Fitting a minibinder to a PadR family regulator

A surface that mixes charges, hydroxyl groups and exposed rings is an awkward partner, because a binder has to cover its greasy parts without stripping water from polar groups and leaving them unpaired. The target here, a bacterial protein with a PadR transcription regulator N-terminal domain, offers such a site, built from helices, strands and loops.

Target sequence: MRTWVTQLRKGLVEFCVLKVLSRGESYGYQIVQSLRVLEELTVTESTVYAVLTRLGKDGCLQVRAAPSPDGPPRRYFSLTALGRRRLTEMNAYWNDLVAAIDLLGDREMGNGK

Starting binder, 63 residues: DDRPVEELSESERNELYLSLIDGMEEEGVDDAEEMFDFLEERGAKTFDEFFELAEEYVEQKLQ

All structures and binding outcomes here are predictions, with no experimental measurements behind them.

The binder meets the target with two helices. The first runs past the target's E45, Y49 and T53 and reaches its R74 and R75, while the second lies against the target's S46, A50 and R54. Every swap is made in the binder, and each variant is compared with the parent sequence, meaning the best design up to that point.

What is modeled first is N14E+E27R, and it appears to enhance binding greatly. On the binder's first helix, N14 only rests against the target's Y49, whereas E14 keeps that contact and adds a hydrogen bond. A carboxylate is a good acceptor for a tyrosine hydroxyl and suits the arginines nearby. Position 27 has no lasting target contact before or after, so E14 is the likelier contributor, although the swaps are not separated. Both enter the parent sequence.

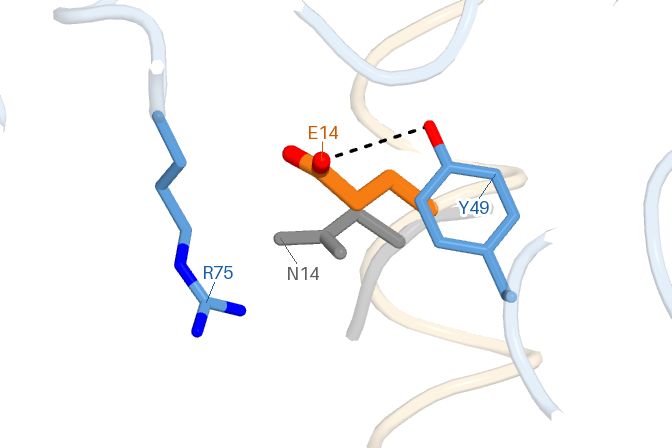
N14E is shown with the target's Y49 and R75, with the old side chain in gray, the new one in orange and target residues in blue. These views use one predicted model apiece and draw its polar contacts as dashes; the text follows the consensus of the predictions, so the two can differ.

Against the target, the R13K+I21Y variant is predicted to perform far worse than the parent sequence. In the parent, the binder's R13 forms a salt bridge with the target's E45, and its I21 sits against the target's T53. The variant yields no reliable bound arrangement, so its contacts cannot be read. Lysine may be a poor substitute for arginine's broad charged group, or tyrosine may be too bulky at 21.

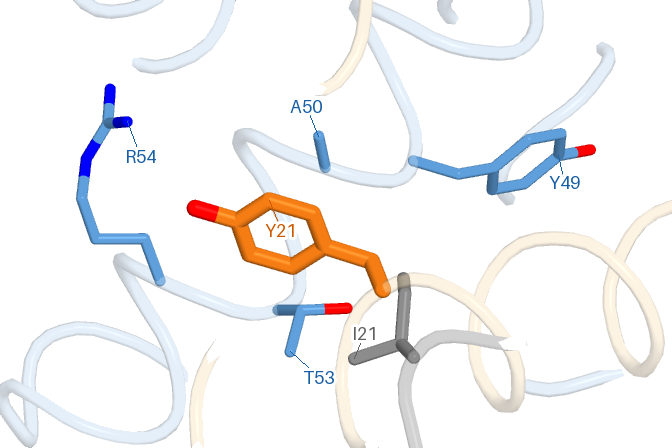
I21Y is shown with the target's Y49, A50, T53 and R54.

When R13N+E40Q is introduced, predicted binding is greatly weakened. The binder's short, neutral N13 hardly reaches the target's E45, and Q40 on the second helix gives up the salt bridge that E40 makes with the target's R9. The binder shifts on the surface, and its E33 and F36 lose contacts too. Removing charge pairs on both helices plausibly loosens the fit, but neither swap can be blamed alone.

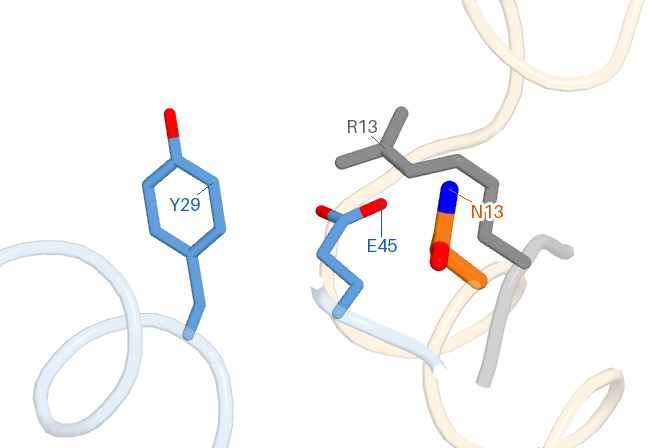
R13N is shown with the target's Y29 and E45.

The E33Y+F36S variant's computed binding falls far short of the parent's. On the binder's second helix, Y33 lies against the target's K10, V51 and R54 but cannot replace the salt bridge from E33 to R54. The binder's S36 hydrogen bonds to the target's S46 and T47, yet leaves A50 without the cover of the phenylalanine ring. The new contacts apparently do not repay the lost charge pair, the lost nonpolar bulk, or both.

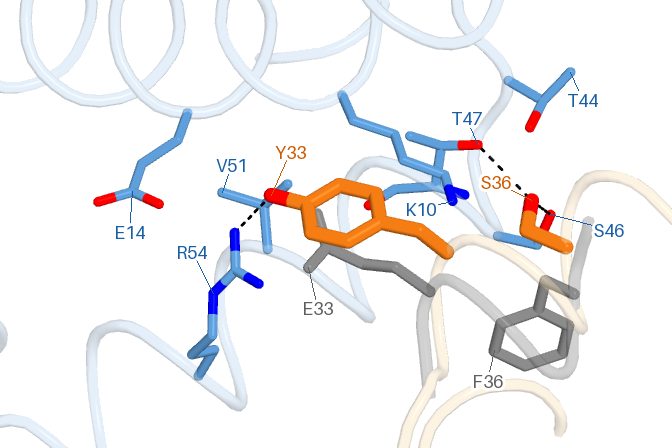
E33Y+F36S is shown with the target's K10, E14, T44, S46, T47, V51 and R54.

Predicted binding after E25K is on par with that of the parent sequence, which is retained. The binder's E25, late in the first helix, pairs with the target's K57, while K25 merely grazes the target's T53. The binder's loop residue D30 takes over the salt bridge to K57, which may explain why reversing the charge costs so little.

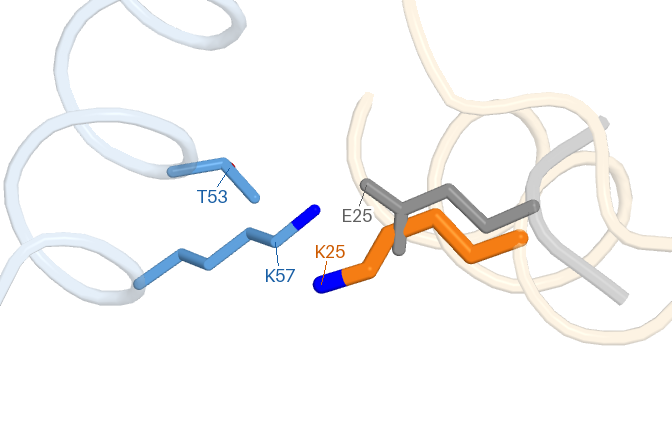
E25K is shown with the target's T53 and K57.

Y17L is modeled next, and it appears to impair binding. The binder's Y17 spreads over the target's E45, S46 and Y49 and donates a hydrogen bond to E45. Leucine still touches E45 and Y49, but it misses S46 and has no donor in its side chain. This partly polar patch seems to want more than a small hydrophobic group.

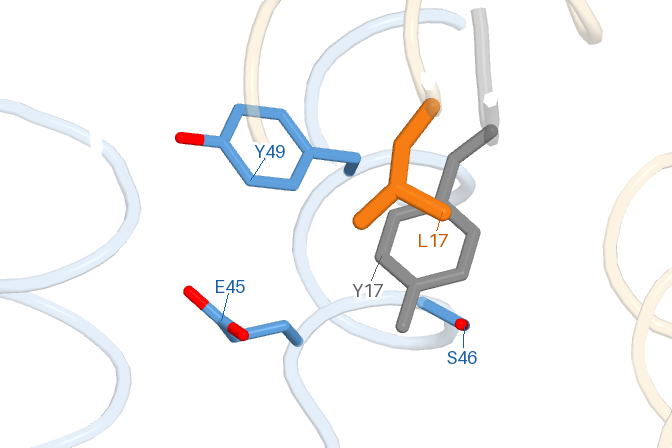
Y17L is shown with the target's E45, S46 and Y49.

In the prediction, the E14W variant performs far worse than the parent sequence. The binder's W14 lies against the target's Y49 and F77, but the hydrogen bond from E14 to Y49 is gone, as is the contact between the binder's A32 and the target's A50. A large neutral ring probably suits this spot less than a compact acid, even though it reaches another aromatic residue.

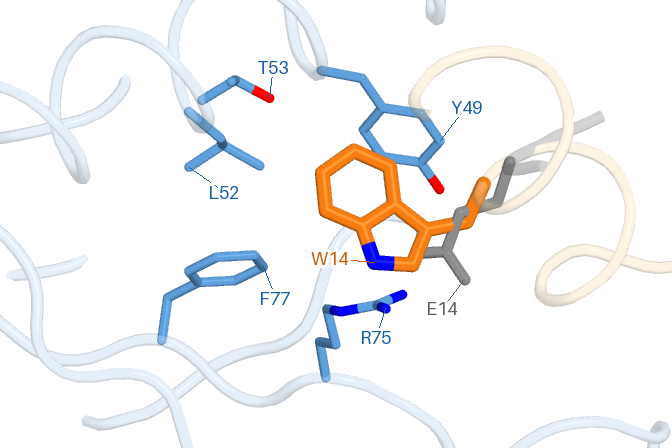
E14W is shown with the target's Y49, L52, T53, R75 and F77.

With Y17M+E40Y introduced, modeled binding is weakened. The binder's M17 touches the target's S46 and Y49 but loses E45 altogether. Its Y40 trades the salt bridge with the target's R9 for a hydrogen bond and close contact with S46. The result resembles that of Y17L and fits a preference for a ring at 17, though the swap at 40 may share the cost.

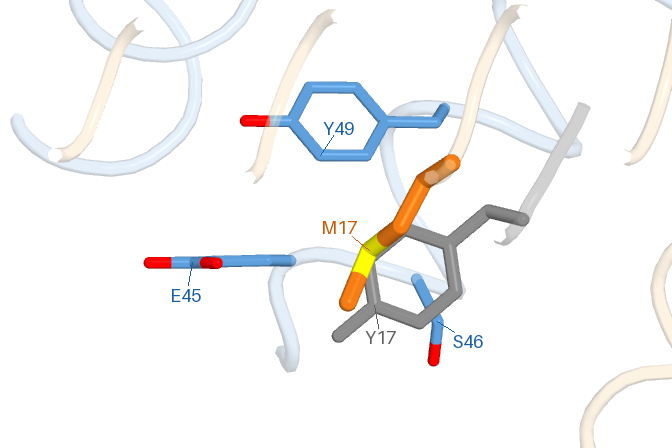
Y17M is shown with the target's E45, S46 and Y49.

The E34W variant is expected to underperform the parent sequence. E34, on the binder's second helix, has no persistent partner on the target, whereas W34 leans on the target's K10. Elsewhere, the binder's S11 gains contacts with a target loop and its Y17 loses the hydrogen bond to the target's E45. These changes do not clearly explain the decline.

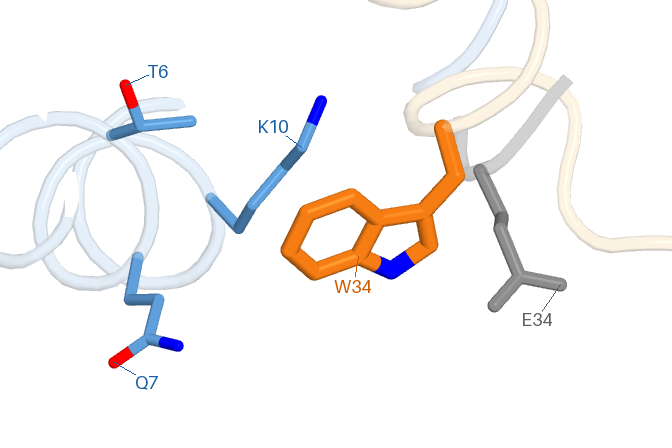
E34W is shown with the target's T6, Q7 and K10.

Computed binding after F36M+D37T is about level with that of the parent sequence, so neither swap is kept. The binder's M36 stays on the target's S46 but leaves A50, which the binder's I21 now touches. T37 drops the salt bridge that the binder's D37 makes with the target's K10. Methionine may preserve enough nonpolar bulk at 36, and the charge pair at 37 looks dispensable.

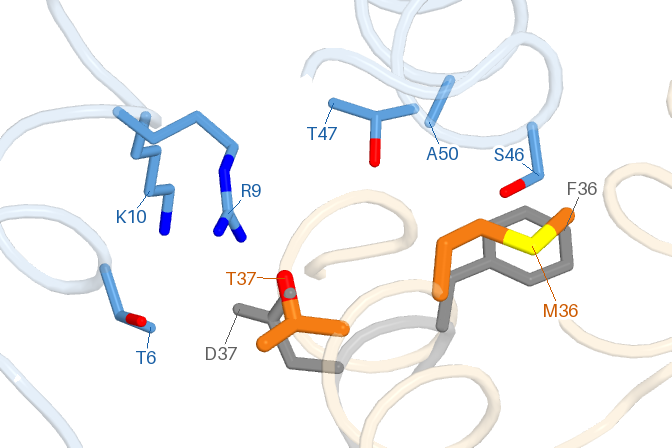
F36M+D37T is shown with the target's T6, R9, K10, S46, T47 and A50.

Modeling E10D+Y17W suggests that it enhances binding. Like E10, the binder's D10 touches the target's Y29 and pairs with R74. The binder's W17 keeps the tyrosine's contacts with the target's E45, S46 and Y49, including the hydrogen bond to E45, which the indole NH can donate. Its broader ring may cover the patch more fully, and the binder's E14 also gains a salt bridge to the target's R75. Both swaps pass into the parent sequence, their separate effects unresolved by this variant.

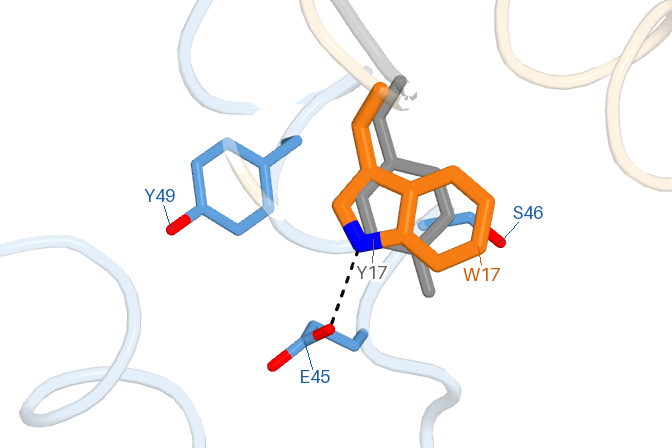
Y17W is shown with the target's E45, S46 and Y49.

Against the target, the R13H+E40Q variant is predicted to do far worse than the updated parent. The binder's H13 hydrogen bonds to the target's E45, but histidine is mostly neutral and the salt bridge disappears. The binder's E40 now engages the target's T44 and S46, of which Q40 keeps only S46. Every replacement of R13 so far accompanies a large predicted loss, which points to the arginine, although none is tested alone.

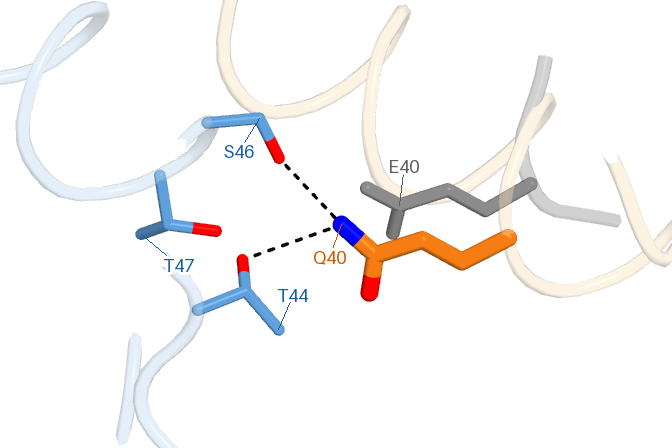
E40Q is shown with the target's T44, S46 and T47.

When L18W is introduced, predicted binding improves. The binder's L18 lies against the target's Y49 and R75, and W18 keeps both while extending to F77 on the strand. An indole is well suited to aromatic neighbors and the flat face of an arginine, so it probably fills this space better. The charge pairs also rearrange, with the binder's D22 replacing its E14 as the partner of the target's R75. W18 joins the parent sequence.

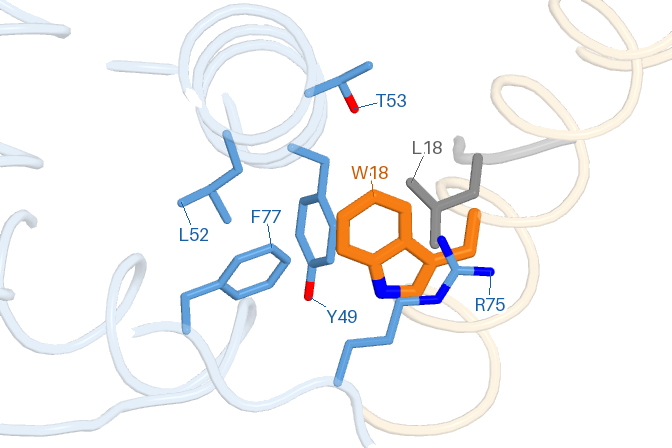
L18W is shown with the target's Y49, L52, T53, R75 and F77.

The E14D+E40D variant's modeled binding parallels that of the parent, which stays unchanged. The binder's D14 keeps the hydrogen bond to the target's Y49 and touches Y27, but loses the links that E14 now makes to R74 and the backbone of Y29. The binder's D40 is only just within reach of the target's T44 and S46. Shorter acids seem tolerated, perhaps because the charges and the bond to Y49 survive.

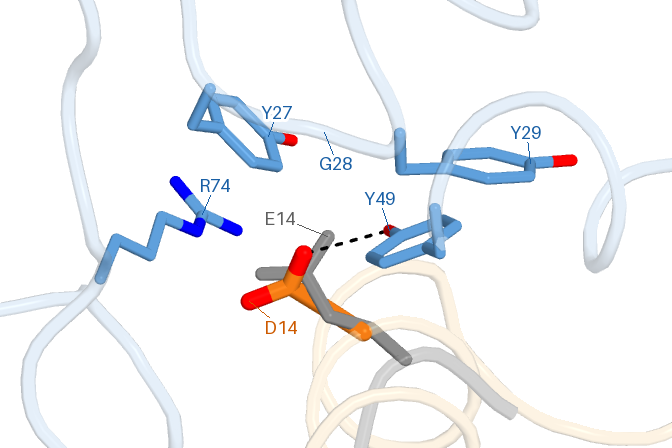
E14D is shown with the target's Y27, G28, Y29, Y49 and R74.

Predicted binding after D37N matches that of the parent sequence, and the swap is not carried forward. The binder's neutral N37 loses the salt bridge to the target's K10 and finds no other stable partner. This agrees with the earlier variant containing D37T, and suggests that the pair is worth little, as is common when water competes for both charges.

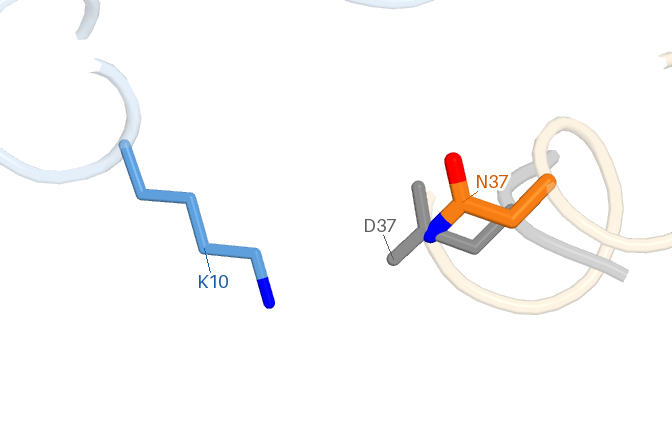
D37N is shown with the target's K10.

What is modeled here is W18E+I21F, and it appears to impair binding severely. No dependable complex emerges for comparison with the parent, where the binder's W18 covers the target's Y49, R75 and F77 and its I21 covers Y49 and T53. Glutamate would put a charge where a ring fits well, and phenylalanine may crowd the target helix, as tyrosine may have done at 21. Either could be responsible.

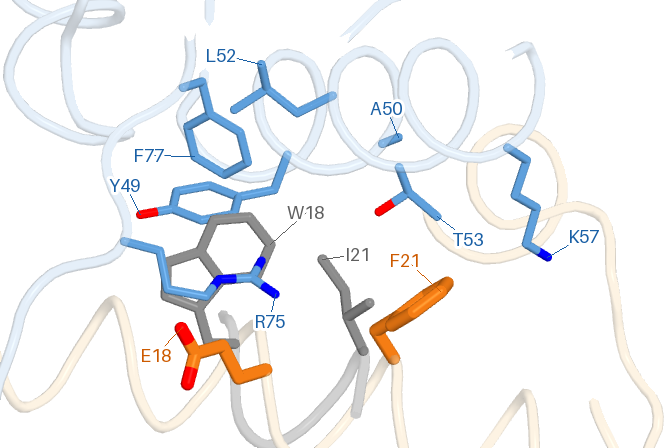
W18E+I21F is shown with the target's Y49, A50, L52, T53, K57, R75 and F77.

The D10E variant is predicted to perform on par with the parent sequence, so D10 stays. Both acids touch the target's Y29, but the binder's D10 hydrogen bonds to it, while the longer E10 pairs with the target's R74 instead. The exchange looks even, which suggests that Y17W supplies most of the earlier gain from E10D+Y17W.

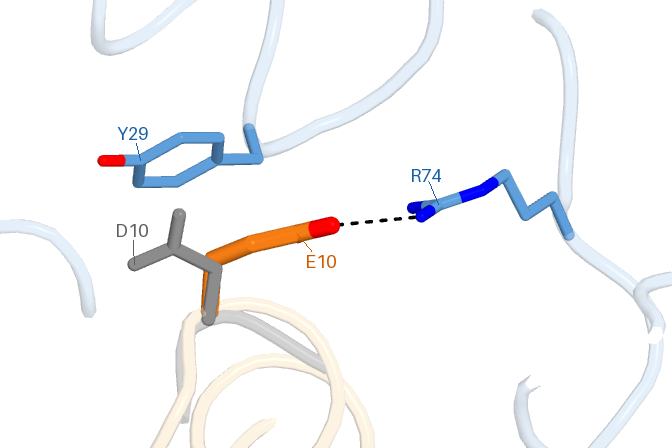
D10E is shown with the target's Y29 and R74.

The best design overall carries E10D+N14E+Y17W+L18W+E27R. It is predicted to bind far better than the starting binder, and its interface is modeled with confidence.

Final sequence: DDRPVEELSDSEREELWWSLIDGMEERGVDDAEEMFDFLEERGAKTFDEFFELAEEYVEQKLQ

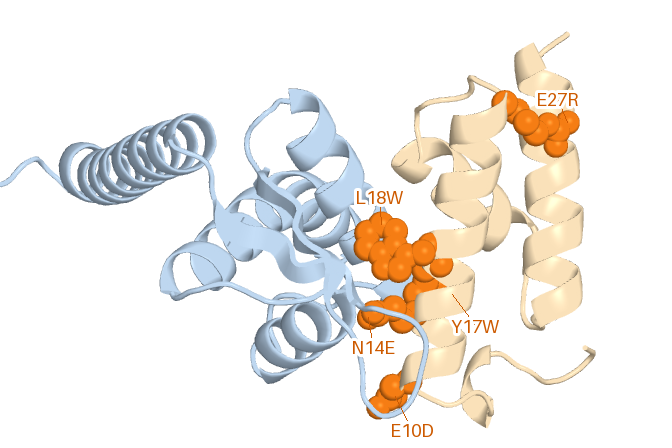
The final complex is shown with the target in pale blue, the binder in pale orange and the side chains that differ from the start as orange spheres.

The predictions favor a binder whose first helix surrounds the target's Y49. Binder position 17 does best with a large ring that can also donate a hydrogen bond to the target's E45, and position 18 with a tryptophan reaching the target's R75 and F77. Position 14 favors an acid that accepts a hydrogen bond from the target's Y49. On the less direct evidence of paired swaps, the binder should keep arginine at 13 opposite the target's E45, a compact hydrophobe at 21, glutamate at 33 opposite the target's R54, nonpolar bulk at 36 and an acid at 40.

Either acid serves at binder position 10, and the salt bridges from 25 and 37 appear optional. The models discourage tryptophan at 14 or 34 and aliphatic side chains at 17, and they give reason for caution with rings at 21 or a charge at 18.